# Shaping a minibinder against the ATP synthase epsilon chain

The target is the epsilon chain of Acidihalobacter ATP synthase, or possibly one domain of it. The site lies mostly on beta strands, where hydrophobic side chains are bordered by charged ones. No experimental measurements are involved: all structures and binding effects here are computational predictions.

Target sequence: MDSTDPRRSVRLSIVTAQSELFRGEVDTVILPAQAGEICVLPGHTPLLARINPGEGRYRIGNEWTYLFLEGGFLEIQPHEVTVLADTAVRAEAIDAQAAAEAVKQAQKRESKAQLPYDQQLAQLELMRALAMLKVAEDMLRKHRR

Starting binder, a helical protein of 63 residues: SMSLFYRKLLKRAKRHVKSIKKAVEAGYEVAPEAIILLVKMAEKLPPEEKEKLLKEIIEALNQ

Structure prediction before any mutation:
Amino acid sequence: MDSTDPRRSVRLSIVTAQSELFRGEVDTVILPAQAGEICVLPGHTPLLARINPGEGRYRIGNEWTYLFLEGGFLEIQPHEVTVLADTAVRAEAIDAQAAAEAVKQAQKRESKAQLPYDQQLAQLELMRALAMLKVAEDMLRKHRR
Amino acid sequence: SMSLFYRKLLKRAKRHVKSIKKAVEAGYEVAPEAIILLVKMAEKLPPEEKEKLLKEIIEALNQ
Repeated sequence: MDSTDPRRSVRLSIVTAQSELFRGEVDTVILPAQAGEICVLPGHTPLLARINPGEGRYRIGNEWTYLFLEGGFLEIQPHEVTVLADTAVRAEAIDAQAAAEAVKQAQKRESKAQLPYDQQLAQLELMRALAMLKVAEDMLRKHRR
Repeated sequence: SMSLFYRKLLKRAKRHVKSIKKAVEAGYEVAPEAIILLVKMAEKLPPEEKEKLLKEIIEALNQ
């Protein structure tokens, strides 16, 4: 039972309105749930939650795959995880220098904003840009090893 | 004719509506956060499907 236990993997599906980004068996998946980052291992208790903008990642063997996720929902079942995202972008598709520049521009707009509405928009843009930069940097750090 | 995204979304939302219905039938309170989550899921659906799901949510609560 220990060597052939099918409970050692999770079926993961990551879907947007435009495409299915991933479908397959993974050892674990880590997702930016609204209440905080959640690590999903086989046998996890059922859960339905919203997704915060942030990093998602999954592991097959010794290999991690990173994505930026924004919006939507996740559903966890003991051996199945479904991610229904508004936006899902593979780390390899993120231009790290463009993300870093977006952070600088959002910081500049935030510091110059005089109206509450404009300040809130700049803060949201900053949080999004920081999350994308983190995903790109985690990908690059993985490859250096 | 619905996309894969909408079919998966609707299936999961209906699964959780059934869970809420069972909890209400058993006399348990339902967390407001669970209702808010389902309403937000409904808002992602095409108008006809949104209306149907919202009616199901209301019916589950009005046991």

The binder's first helix lies across target V15, L84 and E75, while its second covers target L48, R50 and F73. Each round makes replacements in the best design so far, called the reference, and is judged against it.

## The two contact helices

In round 1, L4M and F5Q, within the binding region, are predicted to strongly disfavor binding. In the reference, binder L4 touches target V15 and E20, and binder F5 rests on target V15, T16, A17 and L84. The variant cannot be placed reliably, so lost hydrophobic packing is only a plausible cause.

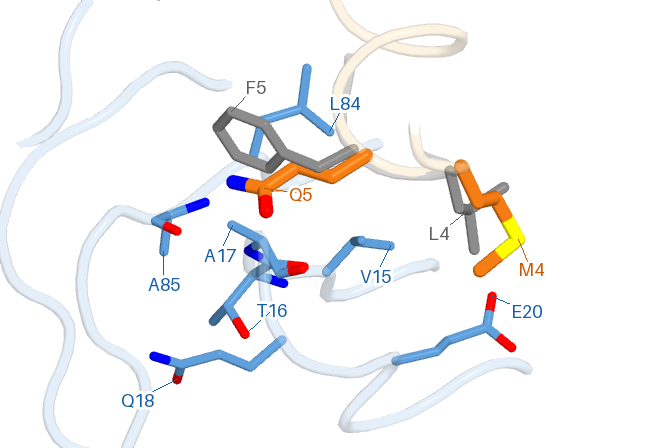
F5Q and L4M laid onto the reference pose near target V15, E20 and L84, with old side chains gray, new ones orange and target residues blue. In every panel, a dashed line is a polar contact in that particular model; the text counts only contacts that most of the models share.

Round 2's K40W and M41L mutations severely compromise predicted affinity. Both original residues touch target F73, with binder K40 also beside target R50 and binder M41 against target L48. No dependable complex emerges to show which replacement is responsible.

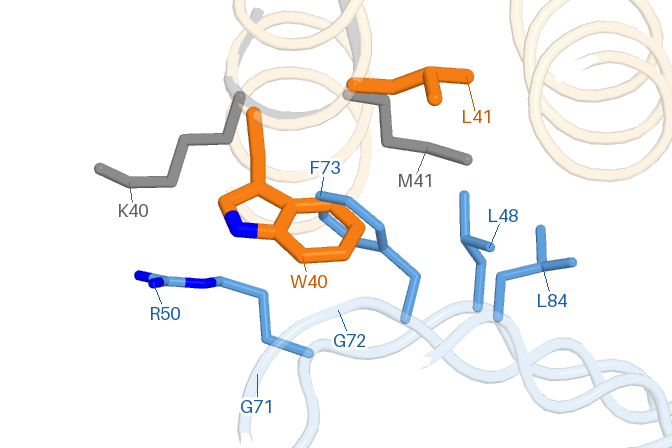
K40W and M41L laid onto the reference pose near target L48, R50 and F73.

With K18E and K40D installed in round 3, the design is expected to be a superior binder. Binder K40 holds a positive charge beside target R50, whereas aspartate forms a salt bridge with it and still touches target F73. Turning repulsion into attraction may help, although K18E, with no steady target contact, could also contribute. Both replacements enter the reference.

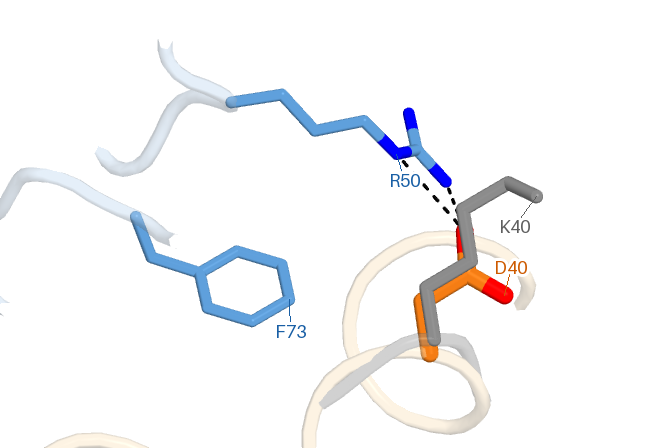
K40D beside target R50 and F73.

## The patch around target V15 and L84

In round 4, F5Q and R12L strongly disfavor modelled binding. Binder Q5 keeps the ring's neighbors and hydrogen bonds to the backbone of target V15, A17 and A85. Binder L12 reaches target L84 but gives up arginine's salt bridges to target E75 and E80. The new hydrogen bonds apparently cannot repay what the pair removes.

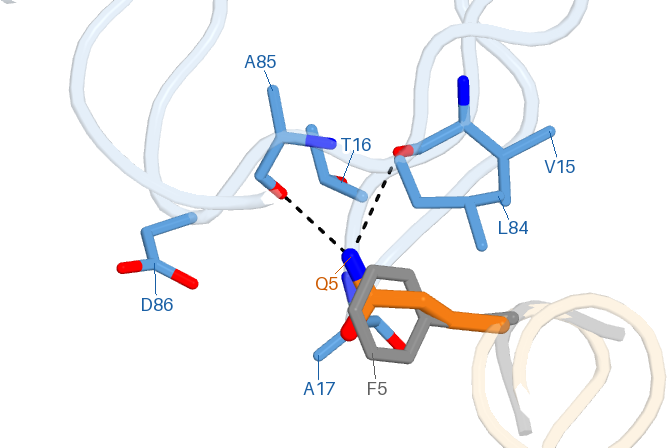
F5Q among target V15, A17, L84 and A85.

The F5N and K44L mutations of round 5 sharply reduce computed affinity. They remove the aromatic ring and binder K44's salt bridge to target D86. Either loss could matter, but the variant's placement is too uncertain to tell.

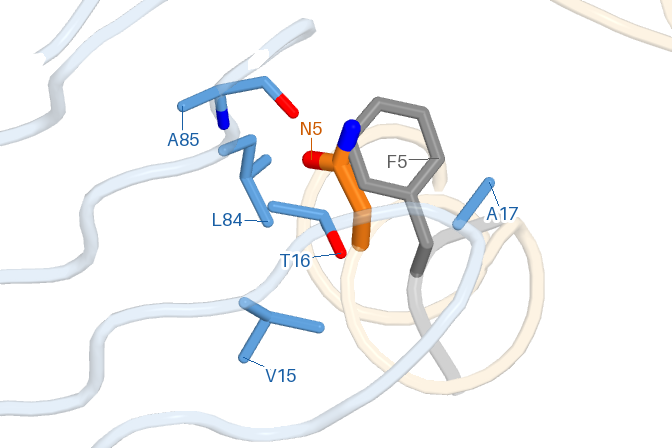
F5N laid onto the reference pose near target V15, A17 and L84.

With F5E and I36V, round 6 is predicted to yield a far inferior binder, again without a reliable pose. Binder I36 only grazes target R50, so suspicion falls on placing a charge where phenylalanine covers hydrophobic surface.

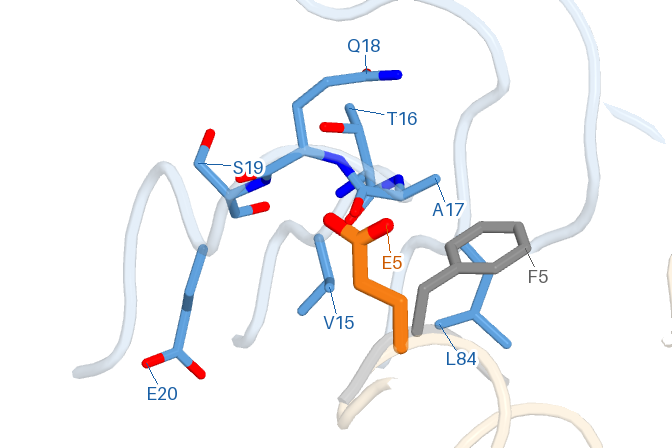
F5E laid onto the reference pose near target V15, E20 and L84.

## The surface around target F73

In round 7, L4Q, L37I, L38P and K44I disfavor predicted binding. Binder I37 keeps leucine's partners, but Q4 loses its hold on the target and I44 cannot pair with target D86. Binder position 38 has no steady target contact, though proline there may distort the second helix.

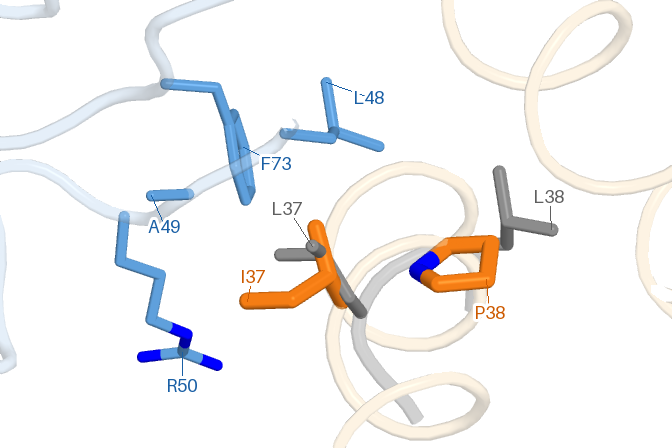
L37I and L38P with target L48, A49, R50 and F73.

Round 8's L9I and D40T mutations greatly compromise modelled affinity. Isoleucine, which branches closer to the backbone than leucine, keeps target L84 but loses target F73. Threonine still touches target R50 but offers no charge for a salt bridge.

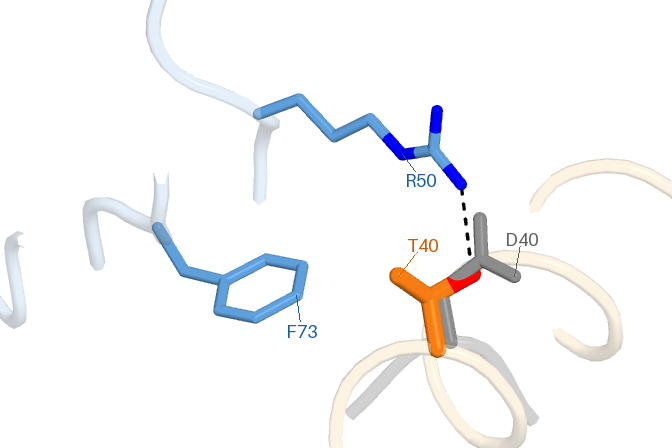
D40T beside target R50 and F73.

## The acidic edge at target E75

With R12N and K44E installed in round 9, the binder is expected to be far inferior. Asparagine hydrogen bonds to target E75 in place of arginine's salt bridges. Binder E44 brings a negative charge up to target D86, probably turning attraction into repulsion.

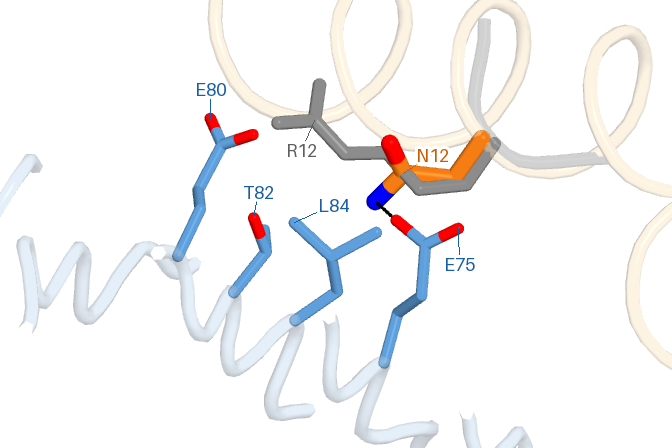
R12N near target E75, E80 and T82.

In round 10, R12K and L37S heavily disfavor computed binding, and no trustworthy pose results. Lysine preserves the positive charge, so the likelier cause is shrinking binder L37, which spans target L48, A49, R50 and F73, to a small polar residue.

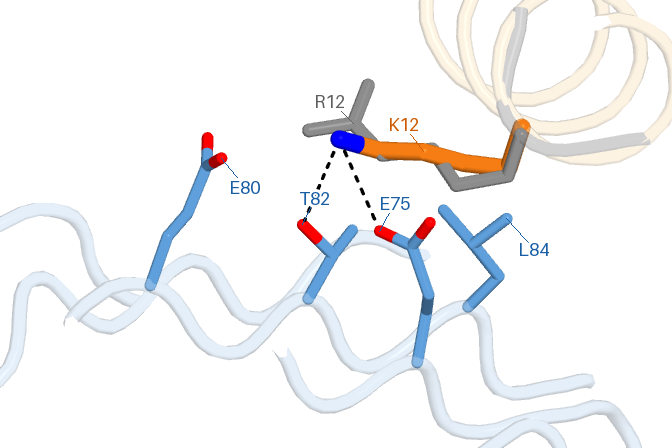
R12K near target E75, E80 and T82.

The L4I, R12I, H16M and D40K mutations of round 11 leave predicted affinity about the same. Binder I4 keeps only target V15, I12 lies against target L48, E75 and T82, and M16 stays on target L48. Because binder K40 again faces the like charge of target R50, gains and losses may be cancelling. The reference is unchanged.

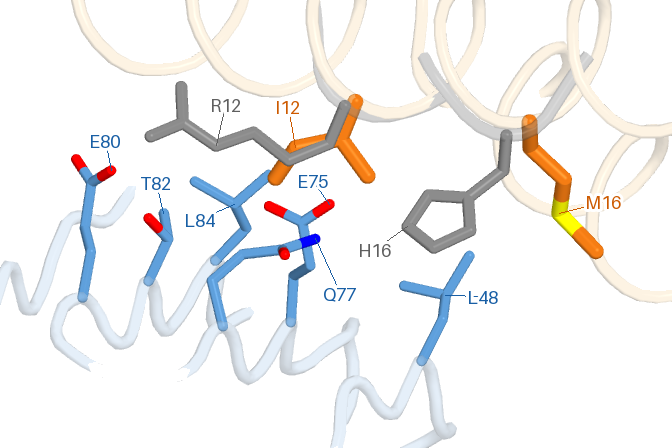
R12I and H16M near target L48, E75 and T82.

With R12I and E25G, round 12 gives a binder predicted to be superior. Isoleucine gives up the salt bridges and the hydrogen bond to target T82, yet stays against target E75 and T82. Exposed salt bridges often contribute little, and a compact side chain may cost less to hold still. Binder position 25 has no steady target contact, but its contribution cannot be separated. Both replacements are carried forward.

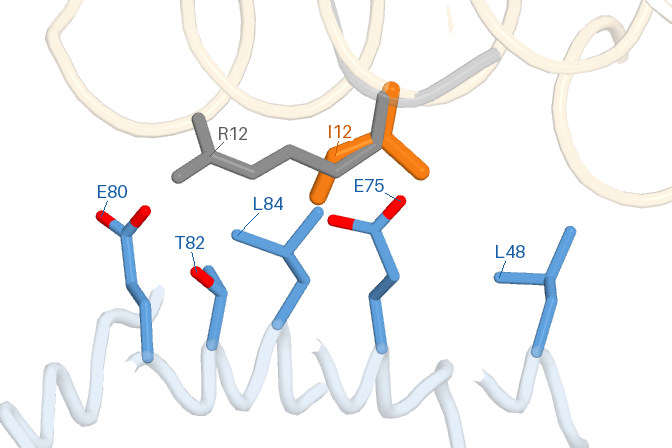
R12I near target E75, E80 and T82.

## The hydrophobic center and its borders

In round 13, L9I and R15H are predicted to disfavor binding. Binder I9 again loses target F73 and now only brushes target L84, while histidine gives up binder R15's salt bridge to target E75.

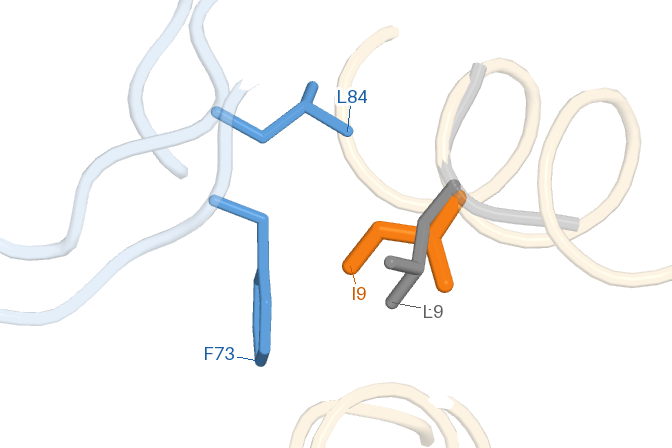
L9I with target F73 and L84.

Round 14's R15P and L37N mutations severely compromise expected affinity. Proline loses the bridge to target E75 and may bend the first helix, while asparagine retains only target F73. Binder L9 also parts from target F73, and binder M41 from target L48, suggesting a wider loosening.

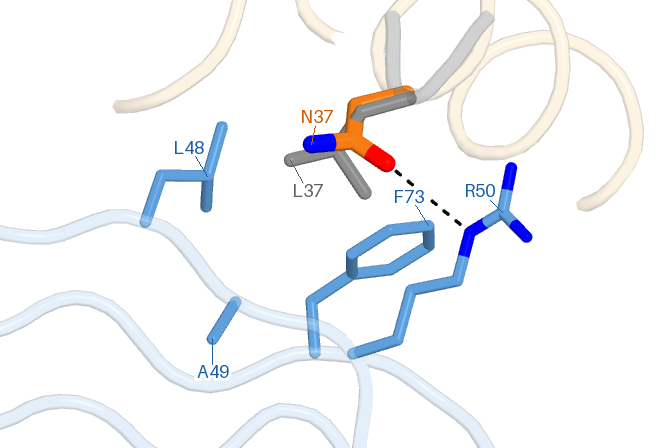
L37N with target L48, A49, R50 and F73.

With K8L, I12R, K22E and D40K installed in round 15, the modelled binder is inferior. Binder L8 trades target V15 for T82, and E22 makes no steady contact. Arginine recovers its salt bridges, but these apparently do not offset the other changes, including lysine's return beside target R50.

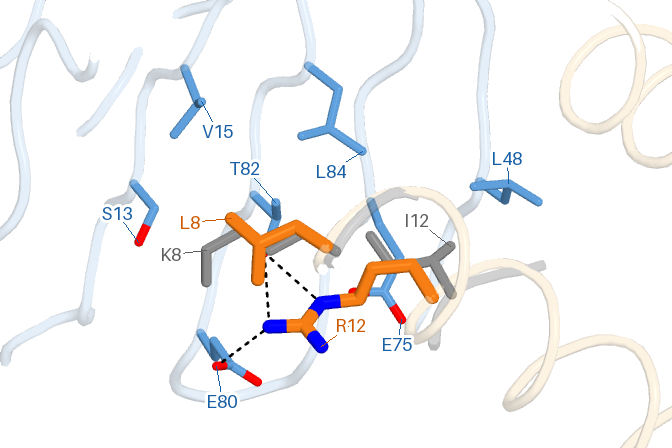
I12R and K8L near target V15, E75, E80, T82 and L84.

## Target R50 and the loop at A17

In round 16, L37F and D40A disfavor computed binding. Phenylalanine reaches the same target residues as leucine, so its bulk adds no partners, while alanine abandons the salt bridge to target R50.

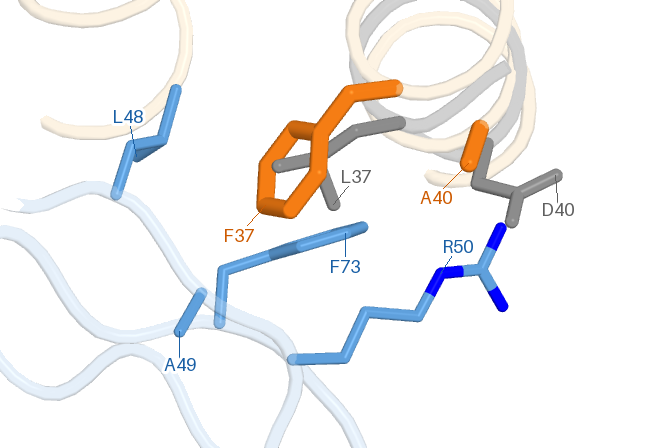
L37F and D40A beside target L48, R50 and F73.

The F5S and D40I mutations of round 17 greatly weaken predicted affinity. Of the ring's partners, serine keeps only target A17. Isoleucine touches target R50 and F73 but cannot pair with the arginine's charge.

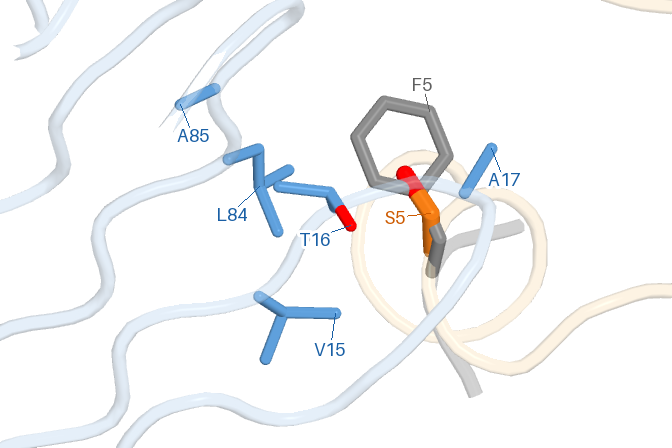
F5S with target V15, T16, A17 and L84.

With K14R, V17T, I36K and E48K, round 18 is expected to produce a superior binder. The contacts do not explain this: binder positions 14, 17 and 48 make no steady target contact, and binder K36 puts a like charge near target R50. All four replacements join the reference.

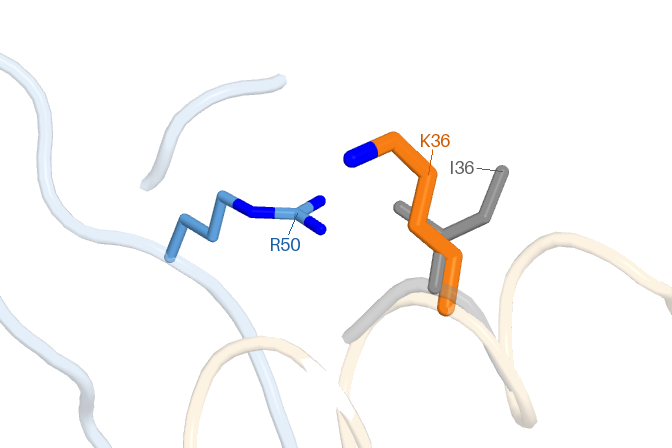
I36K beside target R50.

In round 19, F5I and I12Y strongly disfavor modelled binding. Binder I5 keeps the ring's partners, Y12 adds target L84 and a hydrogen bond to target T82, and binder L4 loses target E20. These contacts hardly explain so large a drop; isoleucine may fill the patch less well, or tyrosine may be too bulky.

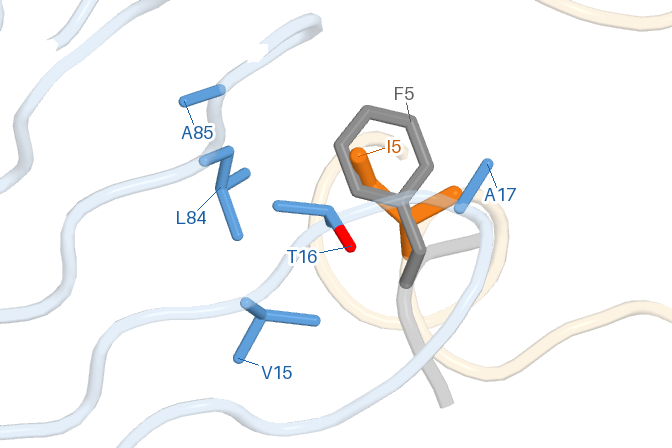
F5I among target V15, T16, A17 and L84.

## The whole interface

The best design is that of round 18, predicted to bind far better than the start and with a confidently modelled interface. It carries R12I, K14R, V17T, K18E, E25G, I36K, K40D and E48K.

Final sequence: SMSLFYRKLLKIARRHTESIKKAVGAGYEVAPEAIKLLVDMAEKLPPKEKEKLLKEIIEALNQ

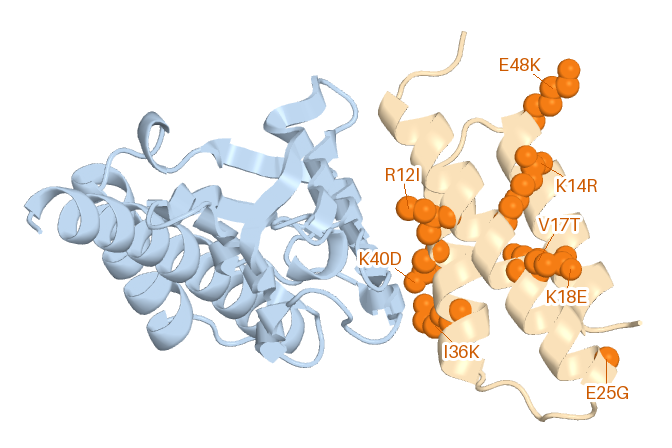
The final complex, with the target pale blue, the binder pale orange and side chains that differ from the start as orange spheres.

The predictions favor a hydrophobic center: binder F5 on target V15 through A17 and L84, flanked by binder L4, with binder L9, L37 and M41 around target F73. At the borders they favor complementary charges, with binder D40 facing target R50, binder K44 facing target D86 and binder R15 facing target E75. At binder position 12, isoleucine serves well without salt bridges.

Because replacements always come in groups, each preference is an inference. With that caution, the predictions argue against replacing binder F5, putting isoleucine at position 9 or a small polar residue at 37, removing the positive charge at 44, or placing proline in either contact helix.